Mutational analysis of a minibinder designed against MatE

The target is the multidrug transporter MatE from Neisseriaceae, possibly a single domain of it.

Target sequence: MFEAFILGFWIIWSSGRNVRAVSEGLGFTIIAILVRQLSAFDMPMIDTYWMVFNGALWAFASTVFYIVGRFSGSFMTSCVFAAIAGVGYFQLLQHLPKWVHNWLA

Starting binder sequence: ENEEEKEFKKLLIEKLESMIIVIKALIEILEILLEALKKAPERNPDTAPEILAEIPQIERMLRILEILEKIFEKIIEILEEN

All structures and effects on binding reported here come from computer prediction, and none has been measured.

Step 1. The binder receives K to Q at position 15, E to P at 54 and M to K at 61. K15, in its first helix, hydrogen-bonds to the backbone of target Q37, L38 and A40. E54, in its loop, touches target R20 and hydrogen-bonds to target S23, while M61, in its second helix, rests on target S23, L26 and G27. The modelled interface deteriorates sharply, and the binder cannot be placed reliably. Lost hydrogen bonds or a charge on a largely nonpolar patch could each be responsible.

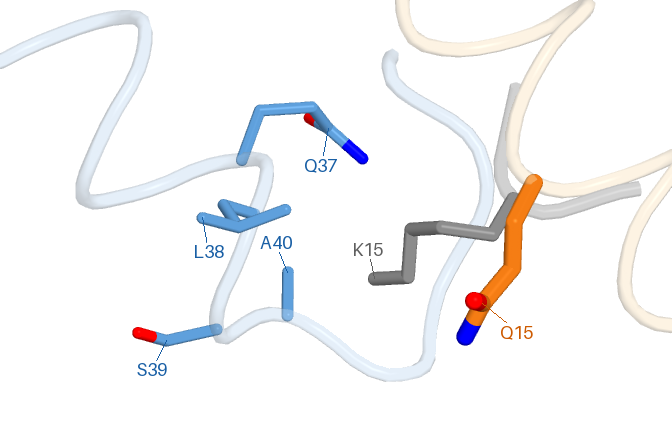
K to Q at position 15, laid onto the earlier pose near target Q37, L38, S39 and A40, with the old side chain gray, the new one orange and target residues blue. Only one of the repeated predictions is pictured each time, with dashes for its possible hydrogen bonds; the discussion ignores those that don't recur across predictions.

Step 2. The mutations are L to F at position 26, E to S at 54 and L to E at 65. Binder L26 lies against target I30 and I33, binder L65 also meets target I30, and binder E54 reaches target R20 and S23. A large deterioration follows in the model, leaving no dependable pose. A bulky ring and a carboxylate may both be poor neighbours for target I30, though their effects cannot be separated from the loop mutation.

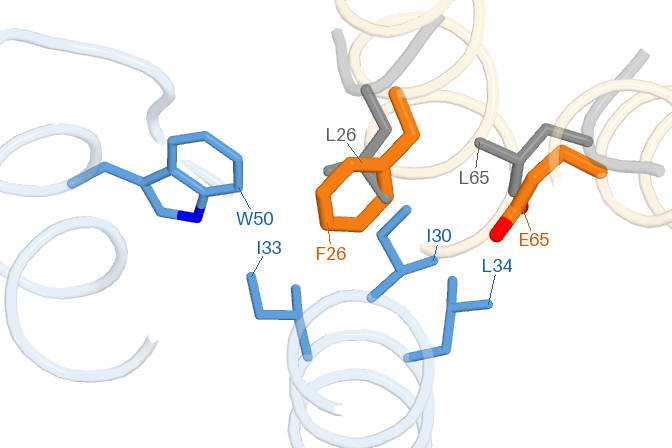
L to F at position 26 and L to E at 65, with target I30, I33, L34 and W50.

Step 3. L to F at position 26 is now combined with A to N at 53 and M to D at 61. Both helical positions contact the target's nonpolar face, whereas binder A53 only grazes target R20. The modelled interface deteriorates severely, and the arrangement of the chains is uncertain. Burying an aspartate where methionine lay is probably costly, and the phenylalanine remains a suspect.

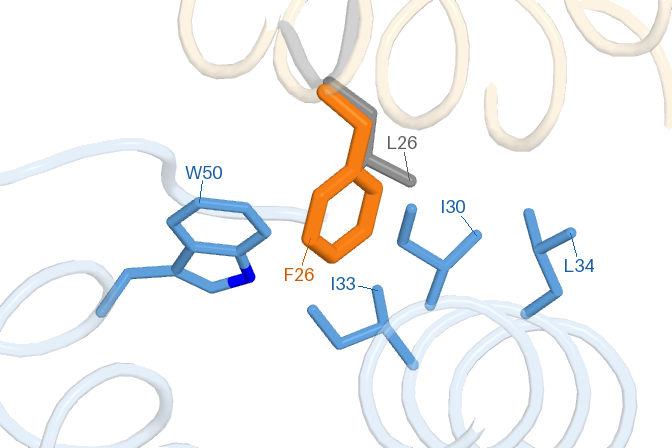
L to F at position 26, laid onto the earlier pose beside target I30, I33, L34 and W50.

Step 4. The first helix takes I to K at position 21 and A to I at 25, where the original residues touch target P44 and I46, respectively. The modelled interface deteriorates. No trustworthy pose emerges, but this target loop may disfavor a nearby charge or leave little room beyond an alanine. The starting design remains the current lead.

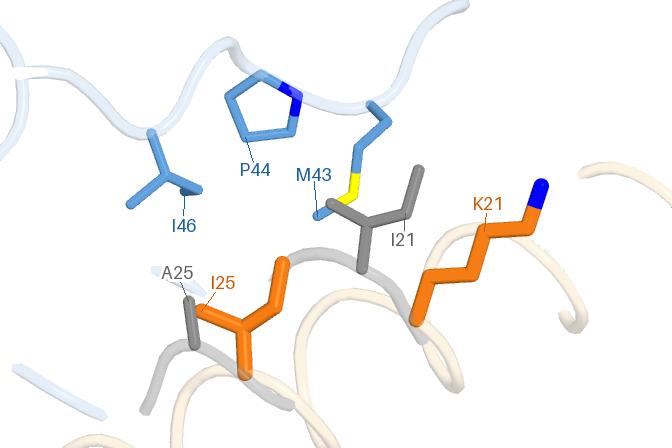
I to K at position 21 and A to I at 25, with target M43, P44 and I46.

Step 5. A single mutation, L to S at position 65, replaces a side chain that touches target I30. The modelled interface is essentially unchanged, and the mutation is not kept. The serine has no persistent partner on the target, while binder I58 gains contact with target L26. The leucine's contact therefore appears dispensable.

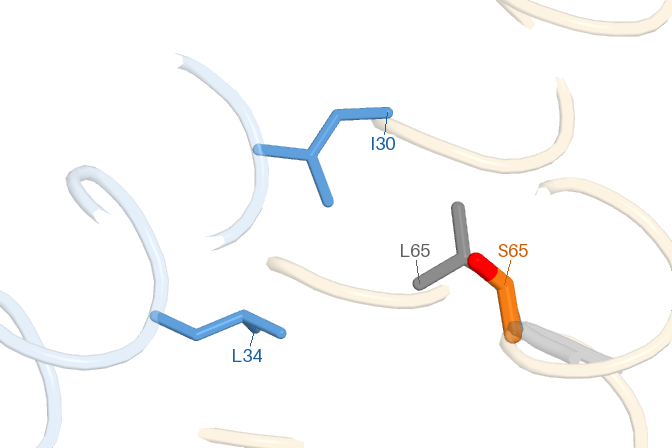
L to S at position 65, with target I30 and L34.

Step 6. This variant has L to F at position 37 and E to D at 54. Binder L37, in the first helix, has no steady target contact, and binder E54 engages target R20 and S23. The modelled interface improves, making this the current lead. Binder D54 keeps those contacts and adds a salt bridge to target R20, binder F37 brushes target V22, and binder L33 now meets target W58. The shorter acid may position its charge better, although the added aromatic surface could also contribute.

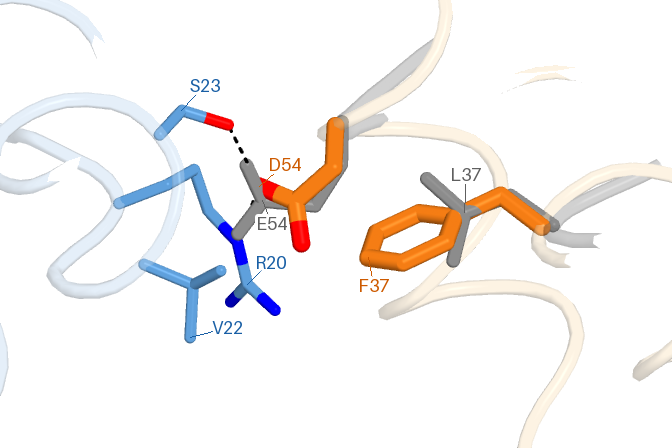
E to D at position 54 and L to F at 37, with target R20, V22 and S23.

Step 7. K to L at position 15, D to E at 54 and L to E at 65 are tested together. The old residues supply, in order, hydrogen bonds to the target backbone around L38, the salt bridge to target R20 and contact with target I30. In the model, the interface deteriorates greatly and the pose becomes unreliable. Glutamate at binder position 54 was workable at the start, so suspicion falls on the other mutations. Leucine cannot donate lysine's hydrogen bonds, and a charge at 65 may be less tolerable than serine.

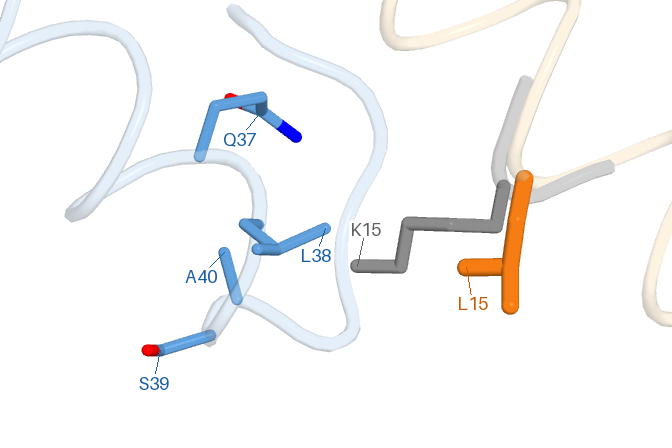
K to L at position 15, laid onto the earlier pose near target Q37, L38, S39 and A40.

Step 8. L to V at position 26 accompanies D to L at 54. In the current lead, binder L26 touches target I30, I33 and L34, and binder D54 bonds to target R20 and S23. The result is a deterioration of the modelled interface. The valine no longer reaches target L34, the new leucine touches target V22 and S23 without polar bonds, and binder L33 loses target W58. Reduced packing and lost polar contacts are both plausible causes.

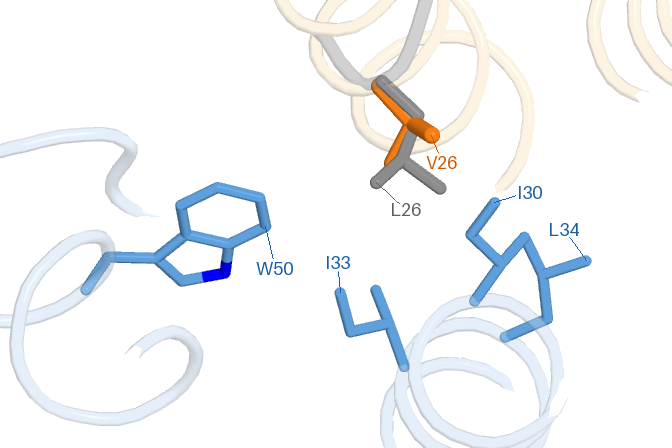
L to V at position 26, with target I30, I33, L34 and W50.

Step 9. The first helix receives V to T at position 22, I to T at 29 and L to T at 30. Binder V22 touches target Q37 and P44, binder I29 touches target W50, and binder L30 touches target L26 and I30. The modelled interface improves, and all three mutations enter the current lead. Binder T22 retains target Q37, while the other threonines make only faint contact. Elsewhere, binder L33 and I58 gain target L26, and binder F37 settles against target V22. Smaller side chains may let neighbouring residues seat more closely.

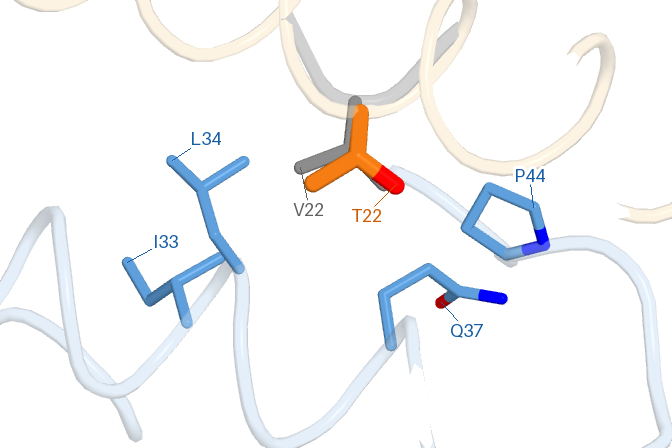
V to T at position 22, with target I33, L34, Q37 and P44.

Step 10. The only mutation is L to R at position 26, where the leucine is surrounded by target I30, I33, L34 and W50. The modelled interface deteriorates drastically, with no credible placement of the binder. This effect belongs to one mutation, and it suggests that the hydrophobic patch cannot accommodate a long, charged side chain.

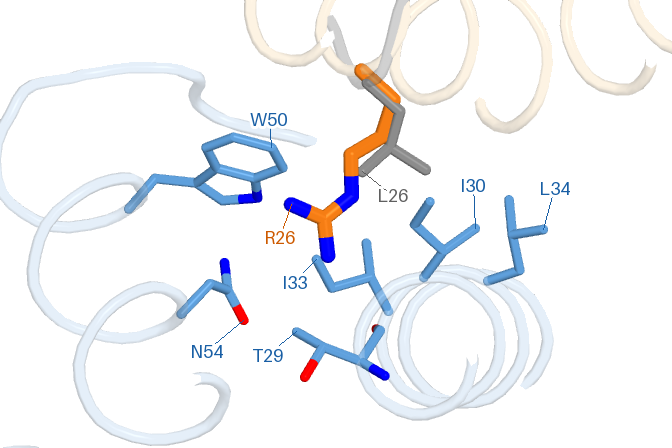
L to R at position 26, laid onto the earlier pose among target T29, I30, I33, L34, W50 and N54.

Step 11. T to N at position 22 is paired with L to E at 33. Binder T22 lies against target Q37, and binder L33 against target L26 and W58. A steep deterioration of the modelled interface results, and the pose is unresolved. Glutamate probably suits those nonpolar partners poorly, while asparagine lacks the branched shape shared by valine and threonine.

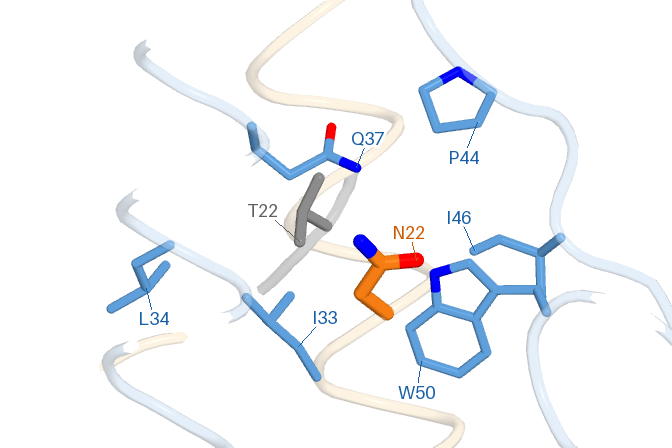
T to N at position 22, with target I33, L34, Q37, P44, I46 and W50.

Step 12. The mutations are I to V at position 21, I to Y at 23 and M to A at 61. Binder I21 touches target P44, binder I23 skims target L34, and binder M61 spans target S23, L26, G27 and I30. The modelled interface deteriorates heavily and gives no reliable pose. Alanine may leave a gap over target G27, which has no side chain to fill it, or the tyrosine may crowd its surroundings.

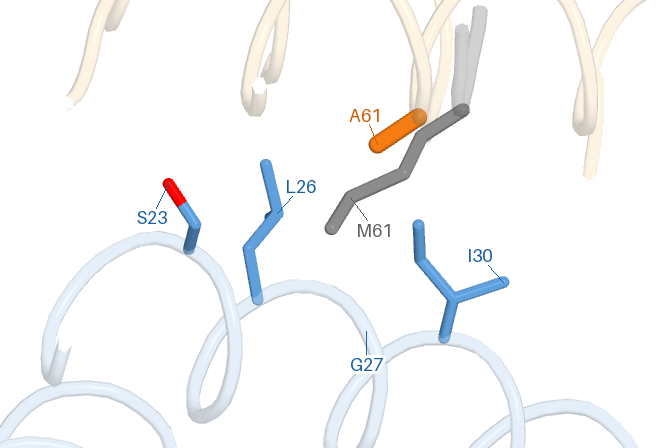
M to A at position 61, with target S23, L26, G27 and I30.

Step 13. A to V at position 53 alters a binder loop residue that touches target R20. With this mutation alone the modelled interface improves, and the variant becomes the current lead. The valine lies against target V22, and binder L52 gains backbone-to-backbone hydrogen bonds with target A21 and V22. Binder F37 shifts from target V22 to W58, while binder D54 loses its salt bridge and its hydrogen bond to target S23. Valine favors an extended backbone, which may promote a strand-like pairing that outweighs these losses.

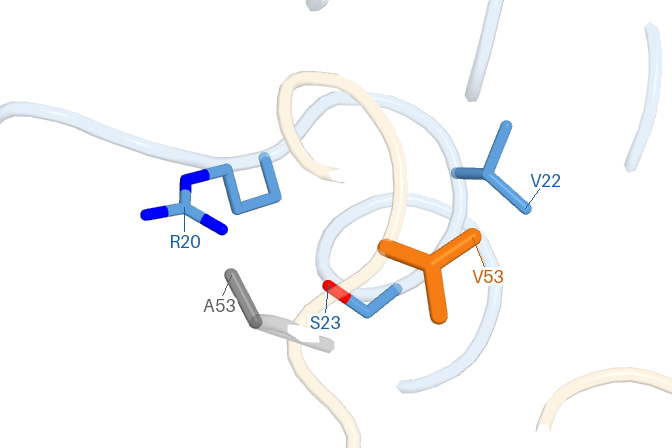
A to V at position 53, with the old binder laid onto the new pose beside target R20, V22 and S23.

Step 14. S to A at position 18, I to V at 21 and L to I at 33 are combined. The old residues contact target M43, target P44, and target L26 and W58, respectively. No appreciable change appears in the modelled interface, so the current lead stands. These conservative replacements all keep their partners, and binder V21 also reaches target M43. Binder T22 gains a hydrogen bond to target Q37 as binder K15 loses one to that residue's backbone, perhaps an even exchange.

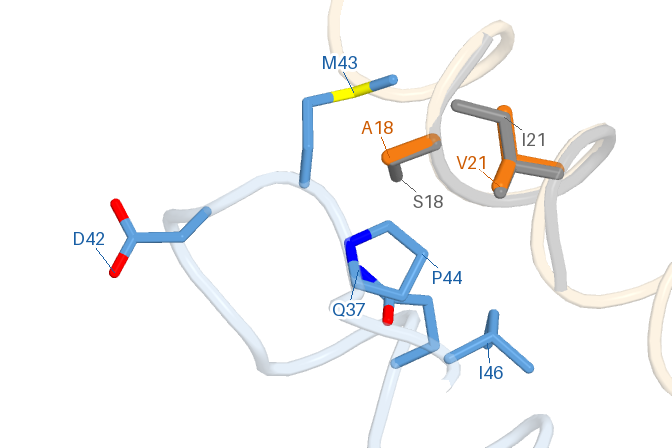
S to A at position 18 and I to V at 21, with target Q37, D42, M43, P44 and I46.

Step 15. This variant carries E to K at position 14, S to A at 18 and V to G at 53. Binder E14 grazes target M43, binder S18 rests on it, and binder V53 touches target V22. The modelled interface deteriorates. Contacts at binder positions 14 and 18 persist, but the glycine only brushes target R20. Binder L52 loses its backbone bond to target A21, and binder F37 returns from target W58 to V22. This partial reversal of step 13 points to the flexible glycine as the likeliest cause.

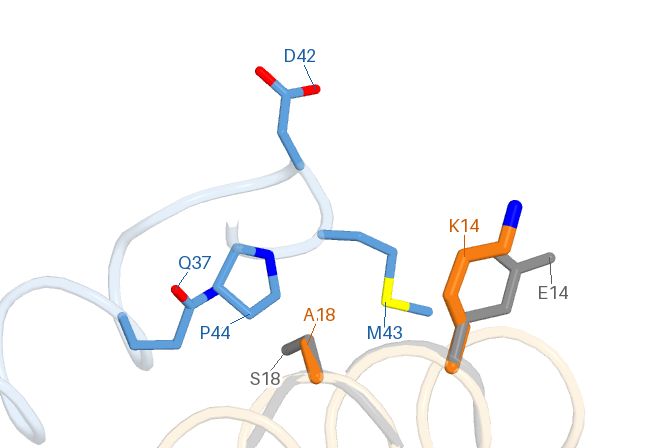
S to A at position 18 and E to K at 14, with target Q37, D42, M43 and P44.

Step 16. K to L at position 15 is joined by I to Y at 51 and L to R at 52. Binder K15 bonds to the target backbone around L38, and binder I51 lightly touches target R20 and A21. Binder L52 pairs with the backbone of target A21, V22 and S23 and contacts target V22 and Y66. The modelled interface deteriorates dramatically, leaving the binder's position uncertain. The mutations may weaken anchors at both ends of the site.

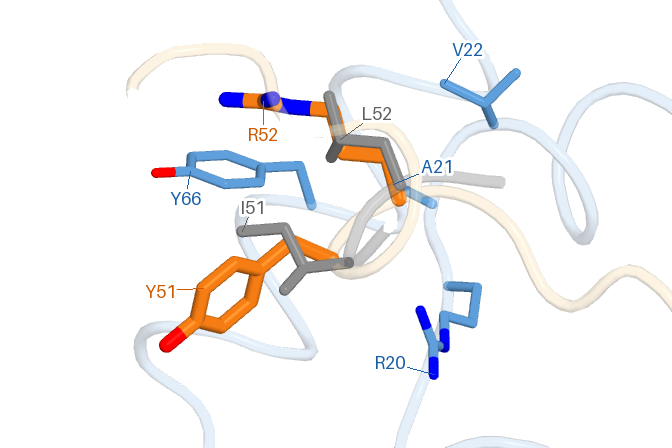
L to R at position 52 and I to Y at 51, with target R20, A21, V22 and Y66.

Step 17. The mutations are I to E at position 51, which grazes target R20 and A21, and L to F at 65, which touches target I30. Together they cause the modelled interface to deteriorate. The glutamate forms no salt bridge with target R20, the phenylalanine reaches target I30 and L34, and binder L26 gains target W50. Binder Q57 loses contact with target S23, but the contacts offer no clear explanation.

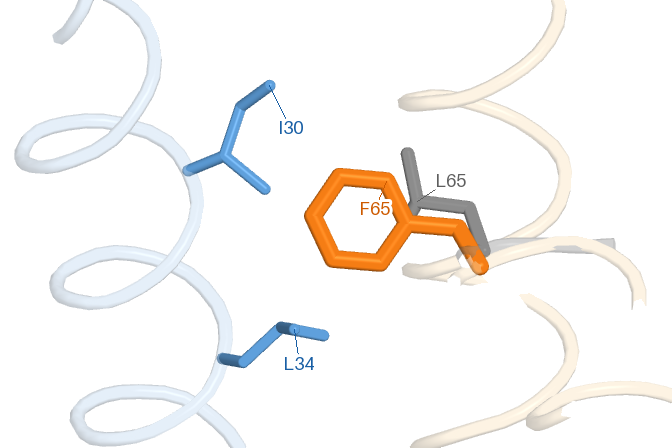
L to F at position 65, with target I30 and L34.

Step 18. K to R at position 9, which has no steady target contact, is combined with S to A at 18 and I to V at 21, which touch target M43 and P44. The modelled interface improves, and this becomes the current lead. Binder A18 and V21 keep those partners, and binder R9 makes no lasting contact. The hydrogen bond to target Q37 again passes from binder K15 to T22. Step 14 differs only in having binder K9 and I33, so the arginine or the retained leucine may matter, though the contacts do not show how.

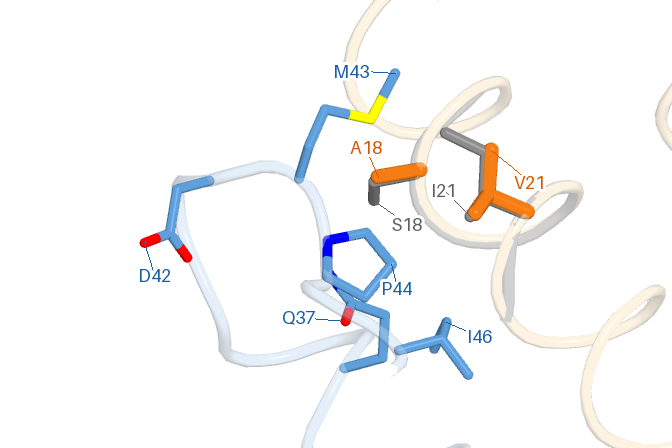
S to A at position 18 and I to V at 21, with target Q37, D42, M43, P44 and I46.

Step 19. The loop receives L to N at position 52 and V to G at 53. Binder L52 pairs with the backbone of target V22 and S23 and touches target V22 and Y66, while binder V53 also meets target V22. The modelled interface deteriorates sharply. The asparagine holds no steady contact, the glycine only skims target R20, and binder F37 leaves target W58 for V22. New contacts between binder D54 and target S23 do not compensate, suggesting that the hydrophobic pair holds the loop in place.

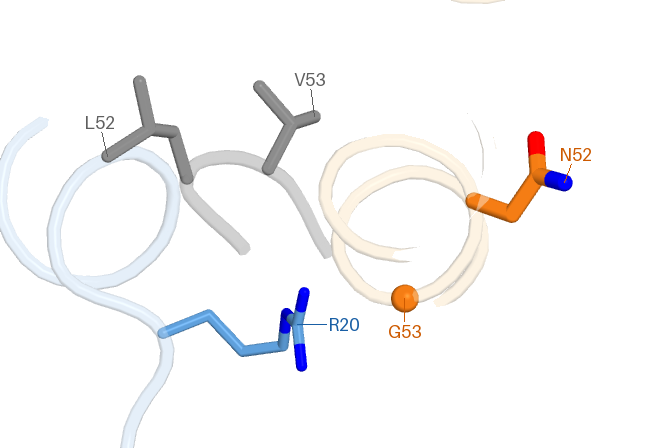
L to N at position 52 and V to G at 53, with the old binder laid onto the new pose beside target R20.

The best design overall is that of step 18, which also carries the mutations from steps 6, 9 and 13. Its modelled interface is confidently predicted and greatly improved over the start.

Final binder sequence: ENEEEKEFRKLLIEKLEAMIVTIKALIETTEILLEAFKKAPERNPDTAPEILVDIPQIERMLRILEILEKIFEKIIEILEEN

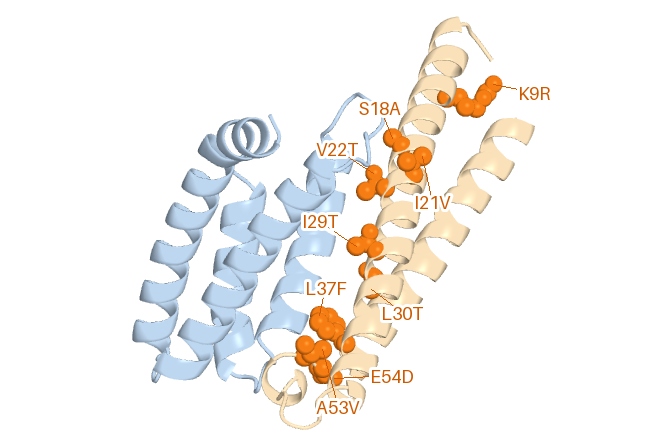
The final complex, with the target pale blue, the binder pale orange and side chains that differ from the start as orange spheres.

The predictions favor a hydrophobic centre with polar anchors at its edges. Leucine at binder position 26 covers target I30, I33 and L34, with binder M19 alongside. Binder M61 lies over target G27 and I30, binder L33 and I58 meet target L26, and binder L33 and F37 contact target W58. More bulk is not always favored, since threonines at binder positions 22, 29 and 30 help as a group and the leucine at 65 is dispensable.

At one edge, the models favor lysine at binder position 15 for bonding to the backbone of target L38 and A40, and threonine at 22 for target Q37. Small nonpolar residues at 18, 21 and 25 suit target M43, P44 and I46. At the other edge, binder L52 and V53 provide hydrophobic contact with target V22 and support backbone pairing, which appears more valuable than a salt bridge to target R20. Binder E50, D54 and Q57 add hydrogen bonds to target R20, S23 and E24.

The predictions most directly disfavor arginine at binder position 26. On the weaker evidence of combined mutations, they also argue against resizing that leucine, placing charges at binder positions 21, 33, 61 or 65, replacing binder K15 or M61, and using a polar residue at 52 or glycine at 53.